# Building an antibody interface on a cyanobacterial DUF1822 domain

The target was a DUF1822 domain-containing protein from Cyanophyceae, the cyanobacteria. The binder was an antibody Fv, a heavy chain paired with a light chain, marked here as H: and L:. Everything below, structures and outcomes alike, comes from a structure prediction model rather than from measurement, and real binding may differ.

Target sequence: MTVAQSAKPSSSNIAVTLKRLIDLLEEDETDEYGILQPSQSAFKLAMRFVVEAYEAMGDSFPRASASTDEKGGIRLTWSKLEPECEVRLVCPADAEQQAYLYHELGDTYAVEQNVTTSILVQWLEWLNQA

Starting design, heavy and light chains: VH: QVQLVQSGAEVKKPGASVKVSCKASGYTLTDNSTHWVRQAPGQGLEYMGWIKTDSGDTNYAQKFQGRVTMTRDTSISTVYMEVRRLRSDDTAVYYCATNADGSQVWGQGTLVTVSS VL: DIVMTQSPSSLSASVGDRVTITCRASQNIYNFLHWYQHEPGKAPKLLIYAASYLLGGVTSRFSGSGSGTDFTLTISTLQPEDFATYYCLQLFRWPYTFGGGTKVDIK

Computed backbone of the complex, before any changes:
């Protein structure tokens, strides 16, 4: 592989996901609409899930979008357009609150309260089938 | 507790229209989709379509295109489903449903009877 | 539209029986299928999400299996509250479509 081609090499899904998470730390702390920068506990929790899921999935790990919610929690989102399905990991801003996972299929979704890495991986493998 | 309460039963003549309401309590509809399913007497369930309560975006099954309109009023946590140009085969129990806190919540059903 | 064919259309069973209901899709829908229970006079109830995921609050007597075109709902030990009509719903391609239903009656 040669970087000298000036072709933009594909970044790995893990590298893209990690960069998106780290980029949240470089926002201003707030704007007129709320909190932009995630809490330290949300960031640590999201990083742990991503690293552990990548360790389990390797190259099958899909890239996530990342955002901070109004309270400083982190949302990591994986989606497909056809079929309409989504997996969303929510890492709350409050260190005493547990992460949870949405998985949506068409007309409904379900929530895994107290999500583990193995549950996240299960649903990312499901999403990969779509 | 999350509940969906639908408007009461209706009797209509062919060619009329009906508008069924679906009011949420104990939860805000703005982040959810509301889905509509019906069941004609002696028949199975039939999926009609959905409305996203935050945007008002809708999607209707082809069978209902042009006759069904779904709307919402977020200020009162209510979704509406209207069927126009009613036919006798539109006689059914109509259900609304949404997702709240990882659970699927259904209205109690609204019987619409279309007869001459 | 994707056609969902359920069998049997009805069955009679006794409390304690193992009941198996099948659903066949007209094309590959992977595992993008739900199972619903519908008791007369009540709203439908979602039992199984994405072919095999048992929702919280649903008794473990229910299980779902299958992928592709062939799907099975199993009730391991039928109880009095399980007499109802069961429907599959595919969510792979719009419009979403139900199977014709399987009525489970008391023997």
């Amino acid at each position: 592989m040669t970087v000298a081609q000036s072709a933009k090499p594909s970044s790995s899904n893990i590298a893209v996901t990690l960069k998106r998470l780290i980029d949240l730390l470089e926002e201003d702390e707030t704007d007129e609409y709320g909190i932009l920068q995630p809490s330290q506990s949300a960031f640590k929790l999201a990083m742990r899930f991503v690293v552990e899921a990548y360790e389990a999935m390797g190259d099958s790990f899909p890239r996530a979008s990342a955002s901070t919610d109004e309270k400083g929690g982190i949302r990591l989102t994986w989606s497909k357009l056809e079929p309409e399905c989504e997996v969303r990991l929510v890492c709350p801003a409050d260190a005493e609150q547990q992460a949870y996972l949405y998985h949506e299929l068409g007309d409904t979704y379900a929530v895994e309260q107290n999500v583990t890495t193995s549950i996240l991986v299960q649903w990312l493998e499901w999403l990969n089938q779509a | 507790q999350v509940q969906l309460v639908q408007s009461g039963a209706e009797v209509k003549k062919p060619g009329a229209s009906v508008k069924v309401s679906c009011k949420a309590s104990g939860y805000t509809l703005t982040d959810n989709s509301t889905h509509w399913v019906r069941q004609a007497p002696g028949q199975g369930l039939e999926y009609m379509g959905w409305i996203k309560t935050d945007s008002g975006d809708t999607n209707y099954a082809q069978k209902f295109q042009g006759r069904v309109t779904m709307t919402r009023d977020t200020s009162i946590s209510t979704v509406y489903m209207e069927v126009r140009r009613l036919r006798s085969d539109d006689t059914a129990v109509y259900y609304c449903a949404t997702n709240a806190d990882g659970s699927q919540v259904w209205g109690q059903g609204t019987l619409v009877t279309v007869s001459s | 539209d994707i056609v969902m064919t359920q069998s049997p259309s009805s069955l009679s069973a006794s409390v304690g029986d193992r009941v198996t209901i099948t659903c066949r899709a007209s094309q590959n829908i992977y595992n993008f299928l739900h199972w619903y229970q519908h008791e007369p006079g009540k709203a439908p109830k979602l039992l199984i999400y994405a072919a095999s995921y048992l929702l919280g609050g649903v008794t473990s007597r229910f299980s779902g299996s299958g992928s592709g075109t062939d799907f099975t709902l199993t009730i391991s030990t039928l109880q009095p509250e399980d007499f109802a009509t069961y429907y599959c719903l595919q969510l792979f391609r719009w419009p979403y479509t139900f199977g014709g239903g399987t009525k489970v009656d008391i023997k």

Residues are numbered sequentially along each chain, not by an antibody numbering scheme.

## How the starting design sat

The antibody covered a patch built from target strands (Cys85, His103 to Leu105, Thr108 to Glu112), the loops around Pro83 and Asp107, and a helical stretch containing Trp123, Trp126 and Gln129. The light chain did most of the work. L:Tyr49 reached across the strands to Trp123, and L:Phe32 sat among Pro83, Leu105, Trp126 and Ala130. The heavy chain touched a smaller area around Asp107 and Thr108, mainly through H:Asn99, H:His35 and H:Gln104.

## CDR-L2 against the strands

The first mutant carried L:Y53D. In the starting design, L:Tyr53 lay against the target's His103, Ala110, Glu112 and Trp123, and also hydrogen-bonded to Glu112. Adding L:Y53D to the binder was predicted to make binding much weaker, so the starting design remained the best so far. The model did not settle on a trustworthy pose for this mutant, which leaves no new contacts to describe. A likely reason is that aspartate gives up the aromatic ring and brings a negative charge close to Glu112, which is also acidic.

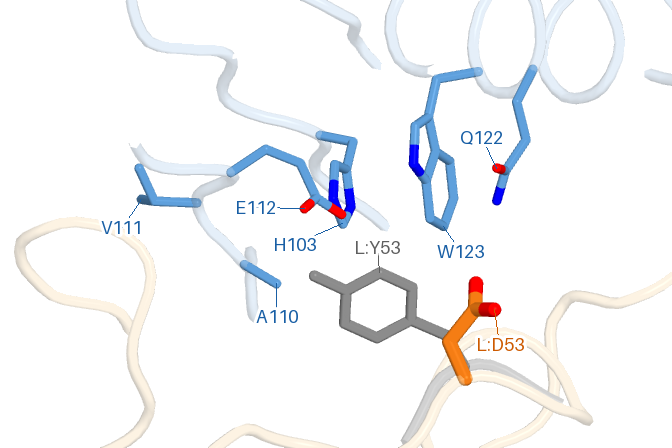
L:Y53D laid onto the earlier design's pose, with the old side chain in gray, the new one in orange and target residues including His103, Ala110, Glu112 and Trp123 in blue. The close-ups each come from a single predicted structure, whose polar contacts are dashed; the text goes by what most predictions agree on, which may be fewer bonds.

## CDR-H1 and the acidic loops

The next mutant carried H:S33R. H:Ser33 had no lasting contact with the target, although it sat in the loop next to H:His35, which rested on Asp107. H:S33R and predicted binding to the target: the direction was upward, and the substitution was carried forward. In the model, H:Arg33 formed a salt bridge with Glu84, packed against Asp107 and hydrogen-bonded to it through its own backbone. H:His35 and H:Asn99 also gained hydrogen bonds to Asp107. The probable reason is charge: a positive side chain had been placed between two acidic target residues.

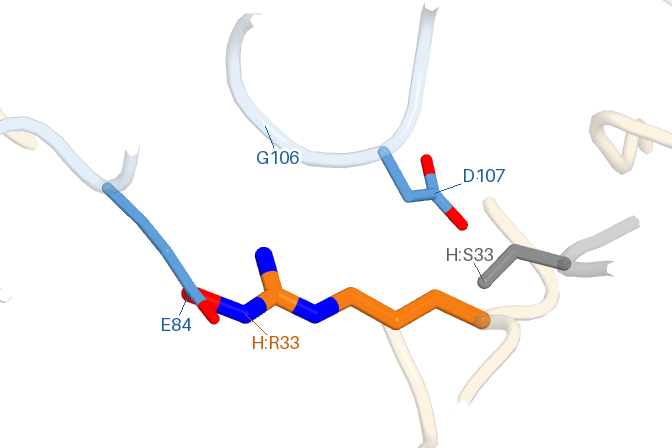
H:S33R in close-up, with the target's Glu84, Gly106 and Asp107.

## CDR-L1 and CDR-L3 near the helix

L:Y30G came next. L:Tyr30 packed on the target's Gln129. Seemingly, the mutant's predicted affinity for the target was higher than that of the best design so far, and glycine was kept. L:Gly30 itself hardly met Gln129, but its neighbours did more. L:Asn31 now packed on Trp126 and hydrogen-bonded to Gln129 through its backbone, though it lost its earlier hydrogen bond to Trp126, while L:Phe32 extended its packing to Gln129. Perhaps removing a bulky side chain gave these neighbours room to approach.

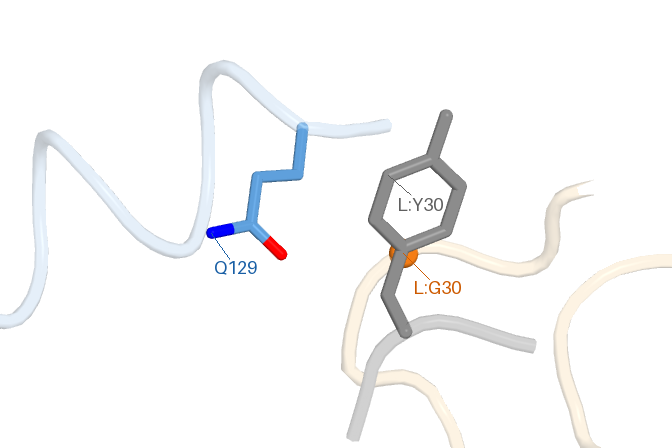
L:Y30G in close-up, with the target's Gln129.

Two substitutions then arrived together, L:N31L/L:F92Y. L:Asn31 packed on Trp126 and hydrogen-bonded to Gln129 through both its backbone and its side chain. L:Phe92, in CDR-L3, packed on Pro83 and Ala130. For the binder in complex with the target, the double mutant was predicted to be an affinity-enhancing change, and both substitutions were carried forward. L:Leu31 packed on Trp126 and Gln129 without the hydrogen bonds, while L:Tyr92 kept the contacts of the phenylalanine before it. A nonpolar leucine plausibly suits the face of a tryptophan, but the pair was never split, so neither substitution can claim the gain.

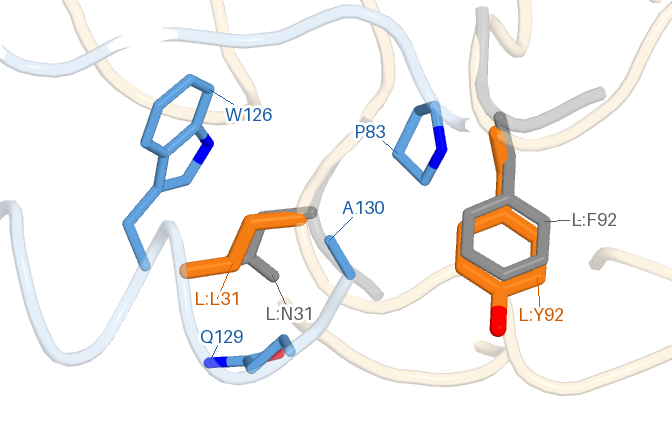
L:N31L/L:F92Y in close-up, with the target's Pro83, Trp126, Gln129 and Ala130.

## The light-chain framework and its neighbours

L:Y49H changed a framework residue with an unusually wide reach. L:Tyr49 packed on the target's His103, Glu104, Leu105, Thr108 and Trp123, and its side chain hydrogen-bonded to His103 and to the backbone of His103, Glu104 and Leu105. Adding L:Y49H to the binder was expected to make binding weaker, and tyrosine stayed. L:His49 kept a hydrogen bond to His103 and some packing on Glu104 and Leu105, but the other contacts disappeared. Histidine is smaller than tyrosine, which probably explains its shorter reach.

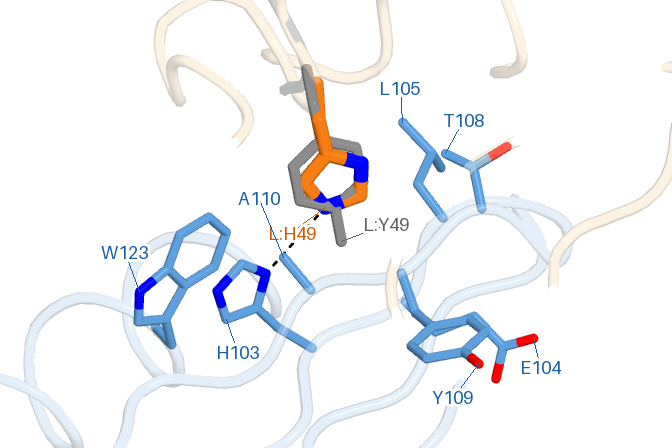
L:Y49H in close-up, with target residues including His103, Glu104, Leu105, Thr108 and Trp123.

L:Y53F/L:Y92T altered CDR-L2 and CDR-L3 at once. In the best design so far, L:Tyr53 packed on His103, Ala110, Glu112 and Trp123, and L:Tyr92 packed on Pro83 and Ala130. L:Y53F/L:Y92T and predicted binding to the target: the direction was downward, and neither substitution was kept. L:Phe53 preserved all the packing of the tyrosine. L:Thr92 made only slight contact with Pro83 and Ala130, and nearby L:Arg93 lost its packing on Glu82 and its hydrogen bond to that residue's backbone. H:Gln104 gained a hydrogen bond to Thr108. The visible losses gathered around position 92, where threonine is smaller and lacks a ring, but the two changes were not tested apart.

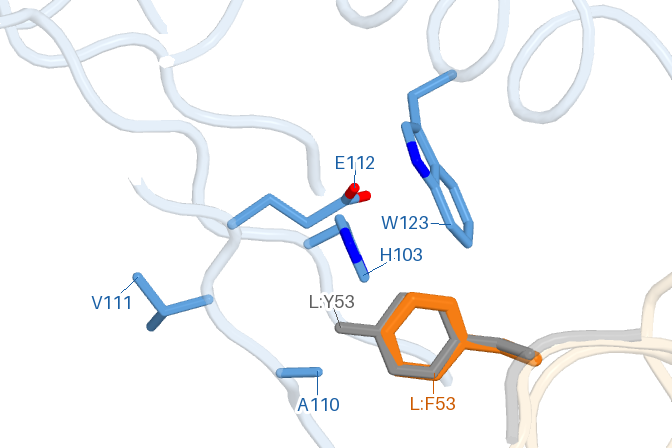
L:Y53F in close-up, with the target's His103, Ala110, Val111, Glu112 and Trp123.

## CDR-H3 and the CDR-L1 aromatic

H:G102D placed an acid near the tip of CDR-H3, where H:Gly102 hydrogen-bonded to the target's Tyr109 through its backbone. Seemingly, the mutant's predicted affinity was the same as that of the best design so far, which was left unchanged. H:Asp102 came only marginally near Tyr109, but the backbone of H:Asp101 next door made a hydrogen bond to the same residue. That substitution of one contact for another may be why little changed.

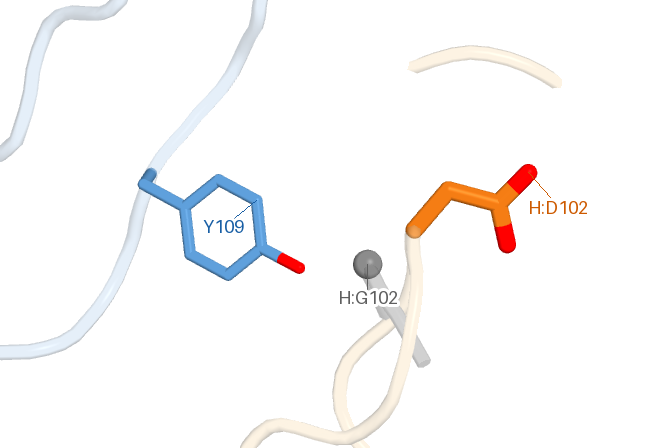
H:G102D in close-up, with the target's Tyr109.

L:F32W exchanged one aromatic residue for a larger one. L:Phe32 was packed among Pro83, Cys85, Leu105, Trp126, Gln129 and Ala130. For the binder in complex with the target, this was predicted to be a strongly affinity-reducing change, so phenylalanine was retained. L:Trp32 still touched Pro83, Cys85, Leu105 and Ala130, and added Glu84, but it no longer met Trp126 or Gln129. Elsewhere, H:Asn99 lost its hydrogen bond to Thr108, L:Leu91 its packing on Leu105, and L:Tyr92 its packing on Ala130, while L:His34 gained contact with Thr108. The added bulk probably did not fit this crowded site without disturbing its surroundings.

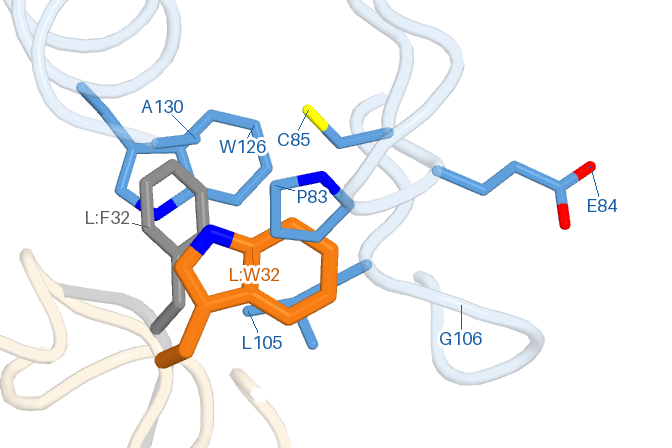
L:F32W in close-up, with target residues including Pro83, Glu84, Leu105, Trp126 and Ala130.

## Tyr49 again, then the heavy-chain loops

L:Y49A returned to the framework tyrosine, whose packing and hydrogen bonds ran from His103 to Trp123. Adding L:Y49A to the binder was predicted to make binding much weaker, and the best design so far stood. The model offered no reliable pose, so the new contacts are unknown. Alanine has neither the ring nor the hydroxyl of tyrosine, and so could not replace those interactions.

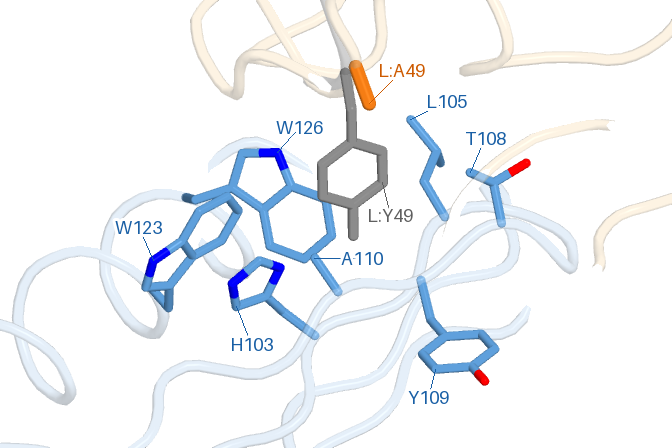
L:Y49A laid onto the earlier design's pose, with target residues including His103, Leu105, Thr108, Tyr109 and Trp123.

H:R33K/L:Y92N paired a change in CDR-H1 with one in CDR-L3. H:Arg33 held Glu84 and Asp107, and L:Tyr92 packed on Pro83 and Ala130. H:R33K/L:Y92N and predicted binding to the target: there was no clear direction, and neither substitution was carried forward. H:Lys33 reproduced every arginine contact, as its matching positive charge would suggest. L:Asn92 touched its surroundings only lightly, and L:Arg93 again lost Glu82. In partial exchange, L:Tyr53 hydrogen-bonded to Glu112, and L:Trp94 to Glu82 through its backbone. Similar losses around position 92 had accompanied a weaker prediction in the L:Y53F/L:Y92T mutant, so those contacts alone do not explain that result.

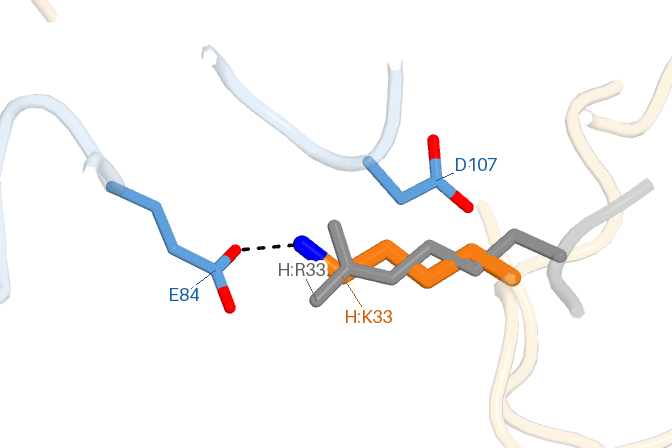
H:R33K in close-up, with the target's Glu84 and Asp107.

H:S55D lay in CDR-H2, where H:Ser55 had no steady contact with the target. Seemingly, the mutant and the best design so far had the same predicted affinity, and serine stayed. H:Asp55 made no steady contact either, which fits the lack of effect.

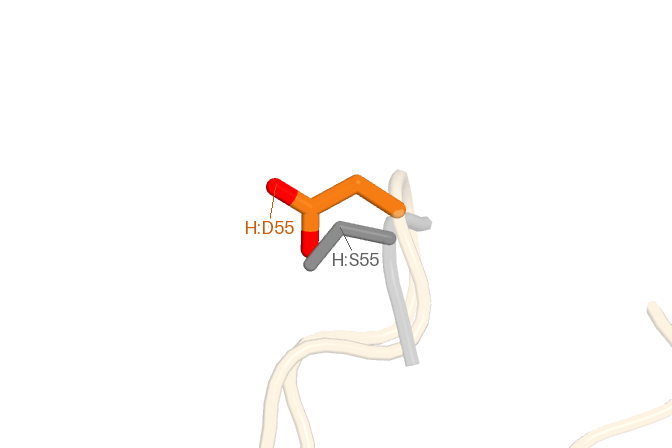
H:S55D in close-up, with no target residue near enough to be drawn.

H:G102Y put a large aromatic residue where H:Gly102 made its backbone hydrogen bond to Tyr109. For the binder in complex with the target, it was predicted to be an affinity-neutral change and was not adopted. H:Tyr102 kept the backbone hydrogen bond and added packing on Tyr109 and Val111. The contacts do not explain why this extra packing brought no predicted benefit.

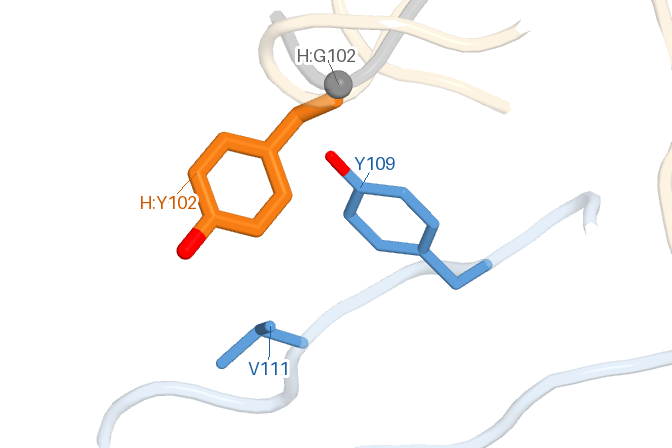
H:G102Y in close-up, with the target's Tyr109 and Val111.

H:N99S/H:G102Q changed two CDR-H3 residues together. H:Asn99 hydrogen-bonded to Asp107 and Thr108 and packed on both, while H:Gly102 had only its backbone hydrogen bond to Tyr109. Adding this pair to the binder was predicted to make binding tighter, and both substitutions were carried forward. H:Ser99 kept hydrogen bonds to Asp107 and Thr108, including their backbones. H:Gln102 packed on Tyr109, Ala110 and Val111, and its side chain hydrogen-bonded to the backbone of Val111. H:Gln104 also gained a hydrogen bond to Thr108. Glutamine's polar side chain may suit this strand by combining packing with hydrogen bonding, but the gain belongs to the pair.

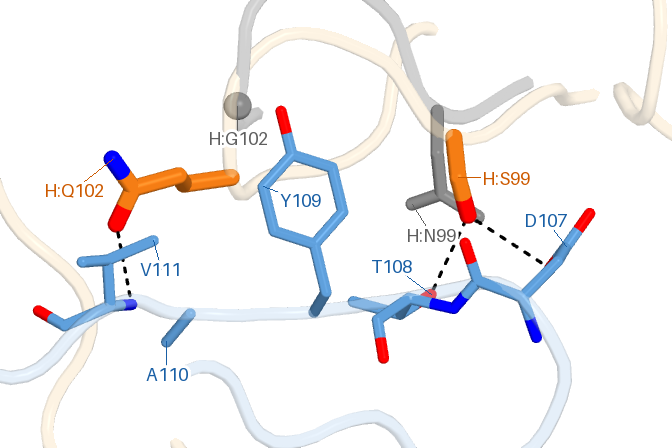
H:N99S/H:G102Q in close-up, with the target's Asp107, Thr108, Tyr109, Ala110 and Val111.

## The edges of CDR-L3 and CDR-H1

L:W94F/L:Y96W swapped aromatic residues in CDR-L3. L:Trp94 only grazed Glu82, and L:Tyr96 only grazed Glu84. L:W94F/L:Y96W and predicted binding to the target: no direction emerged, and the original residues remained. L:Phe94 hydrogen-bonded to Glu82 through its backbone, L:Trp96 packed on Gly106, and L:Tyr53 hydrogen-bonded to Glu112. Why these additions did not help is not evident from the contacts.

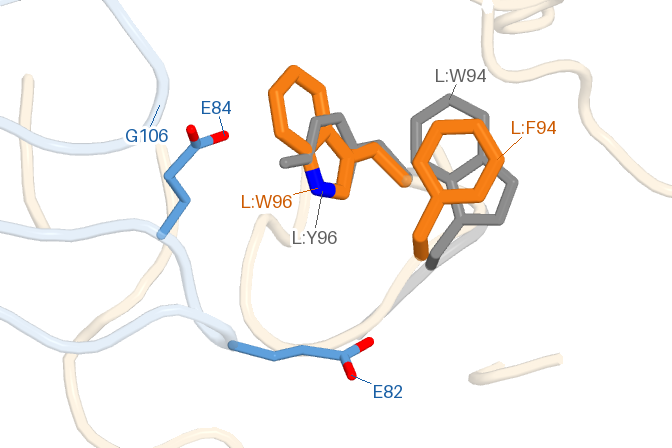
L:W94F/L:Y96W in close-up, with the target's Glu82, Glu84 and Gly106.

H:T34I changed a CDR-H1 residue that had no steady contact with the target. Seemingly, the mutant's predicted affinity was no different from that of the best design so far, and threonine stayed. H:Ile34 made no steady contact, although neighbouring H:His35 now packed on Asp107. With the altered side chain itself away from the target, a small effect is unsurprising.

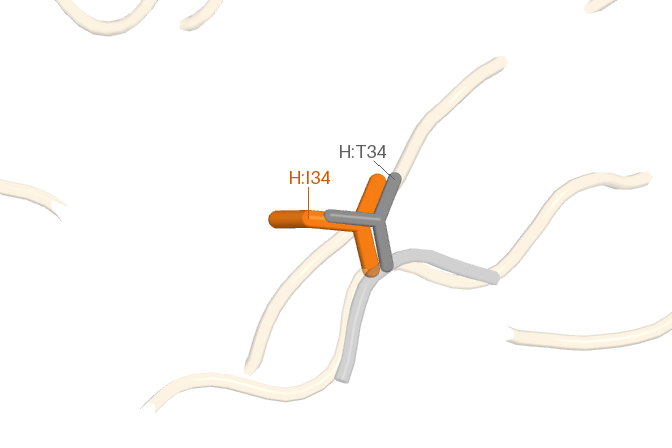
H:T34I in close-up, with no target residue near enough to be drawn.

## The overall best design

The overall best was the H:N99S/H:G102Q mutant, which also carried H:S33R, L:Y30G, L:N31L and L:F92Y. Its binding was predicted to be far stronger than that of the starting design, with a confidently modelled interface.

Final design, heavy and light chains: VH: QVQLVQSGAEVKKPGASVKVSCKASGYTLTDNRTHWVRQAPGQGLEYMGWIKTDSGDTNYAQKFQGRVTMTRDTSISTVYMEVRRLRSDDTAVYYCATSADQSQVWGQGTLVTVSS VL: DIVMTQSPSSLSASVGDRVTITCRASQNIGLFLHWYQHEPGKAPKLLIYAASYLLGGVTSRFSGSGSGTDFTLTISTLQPEDFATYYCLQLYRWPYTFGGGTKVDIK

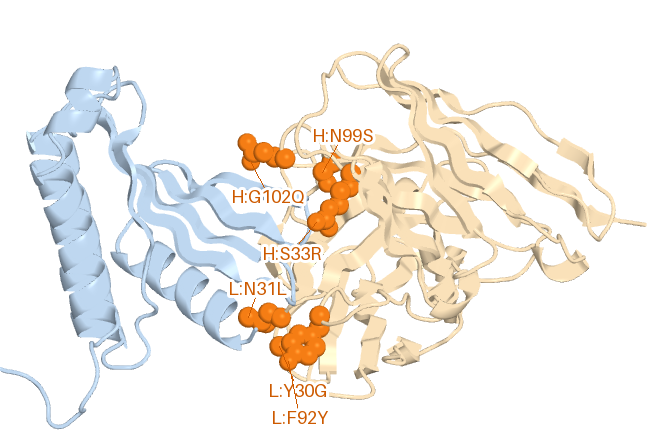
The whole final complex, with the target in pale blue, the binder in pale orange and the side chains that differ from the start as orange spheres.

## What this target wants from a binder

The predictions favor a light chain that keeps its aromatic core. L:49 should stay tyrosine, since both histidine and alanine were predicted to weaken binding. L:32 favors phenylalanine over the larger tryptophan. L:53 needs an aromatic ring rather than an acid; phenylalanine kept the packing there, but was tested only alongside another change.

On the heavy chain, H:33 favors a positive charge facing Glu84 and Asp107. Arginine did this in the best design, and lysine made the same contacts in a double mutant of similar predicted affinity. Serine at H:99 and glutamine at H:102 are favored as a pair, whereas aspartate or tyrosine alone at H:102 brought no predicted gain.

Near the helix, glycine is favored over tyrosine at L:30, and leucine at L:31 is favored together with tyrosine at L:92. Position 92 remains unsettled, because its replacements were always tested with other changes. The single substitutions at H:34 and H:55, away from the contact surface, offered little leverage. The main things to avoid are shrinking L:Tyr49, enlarging L:Phe32 and placing a negative charge at L:53.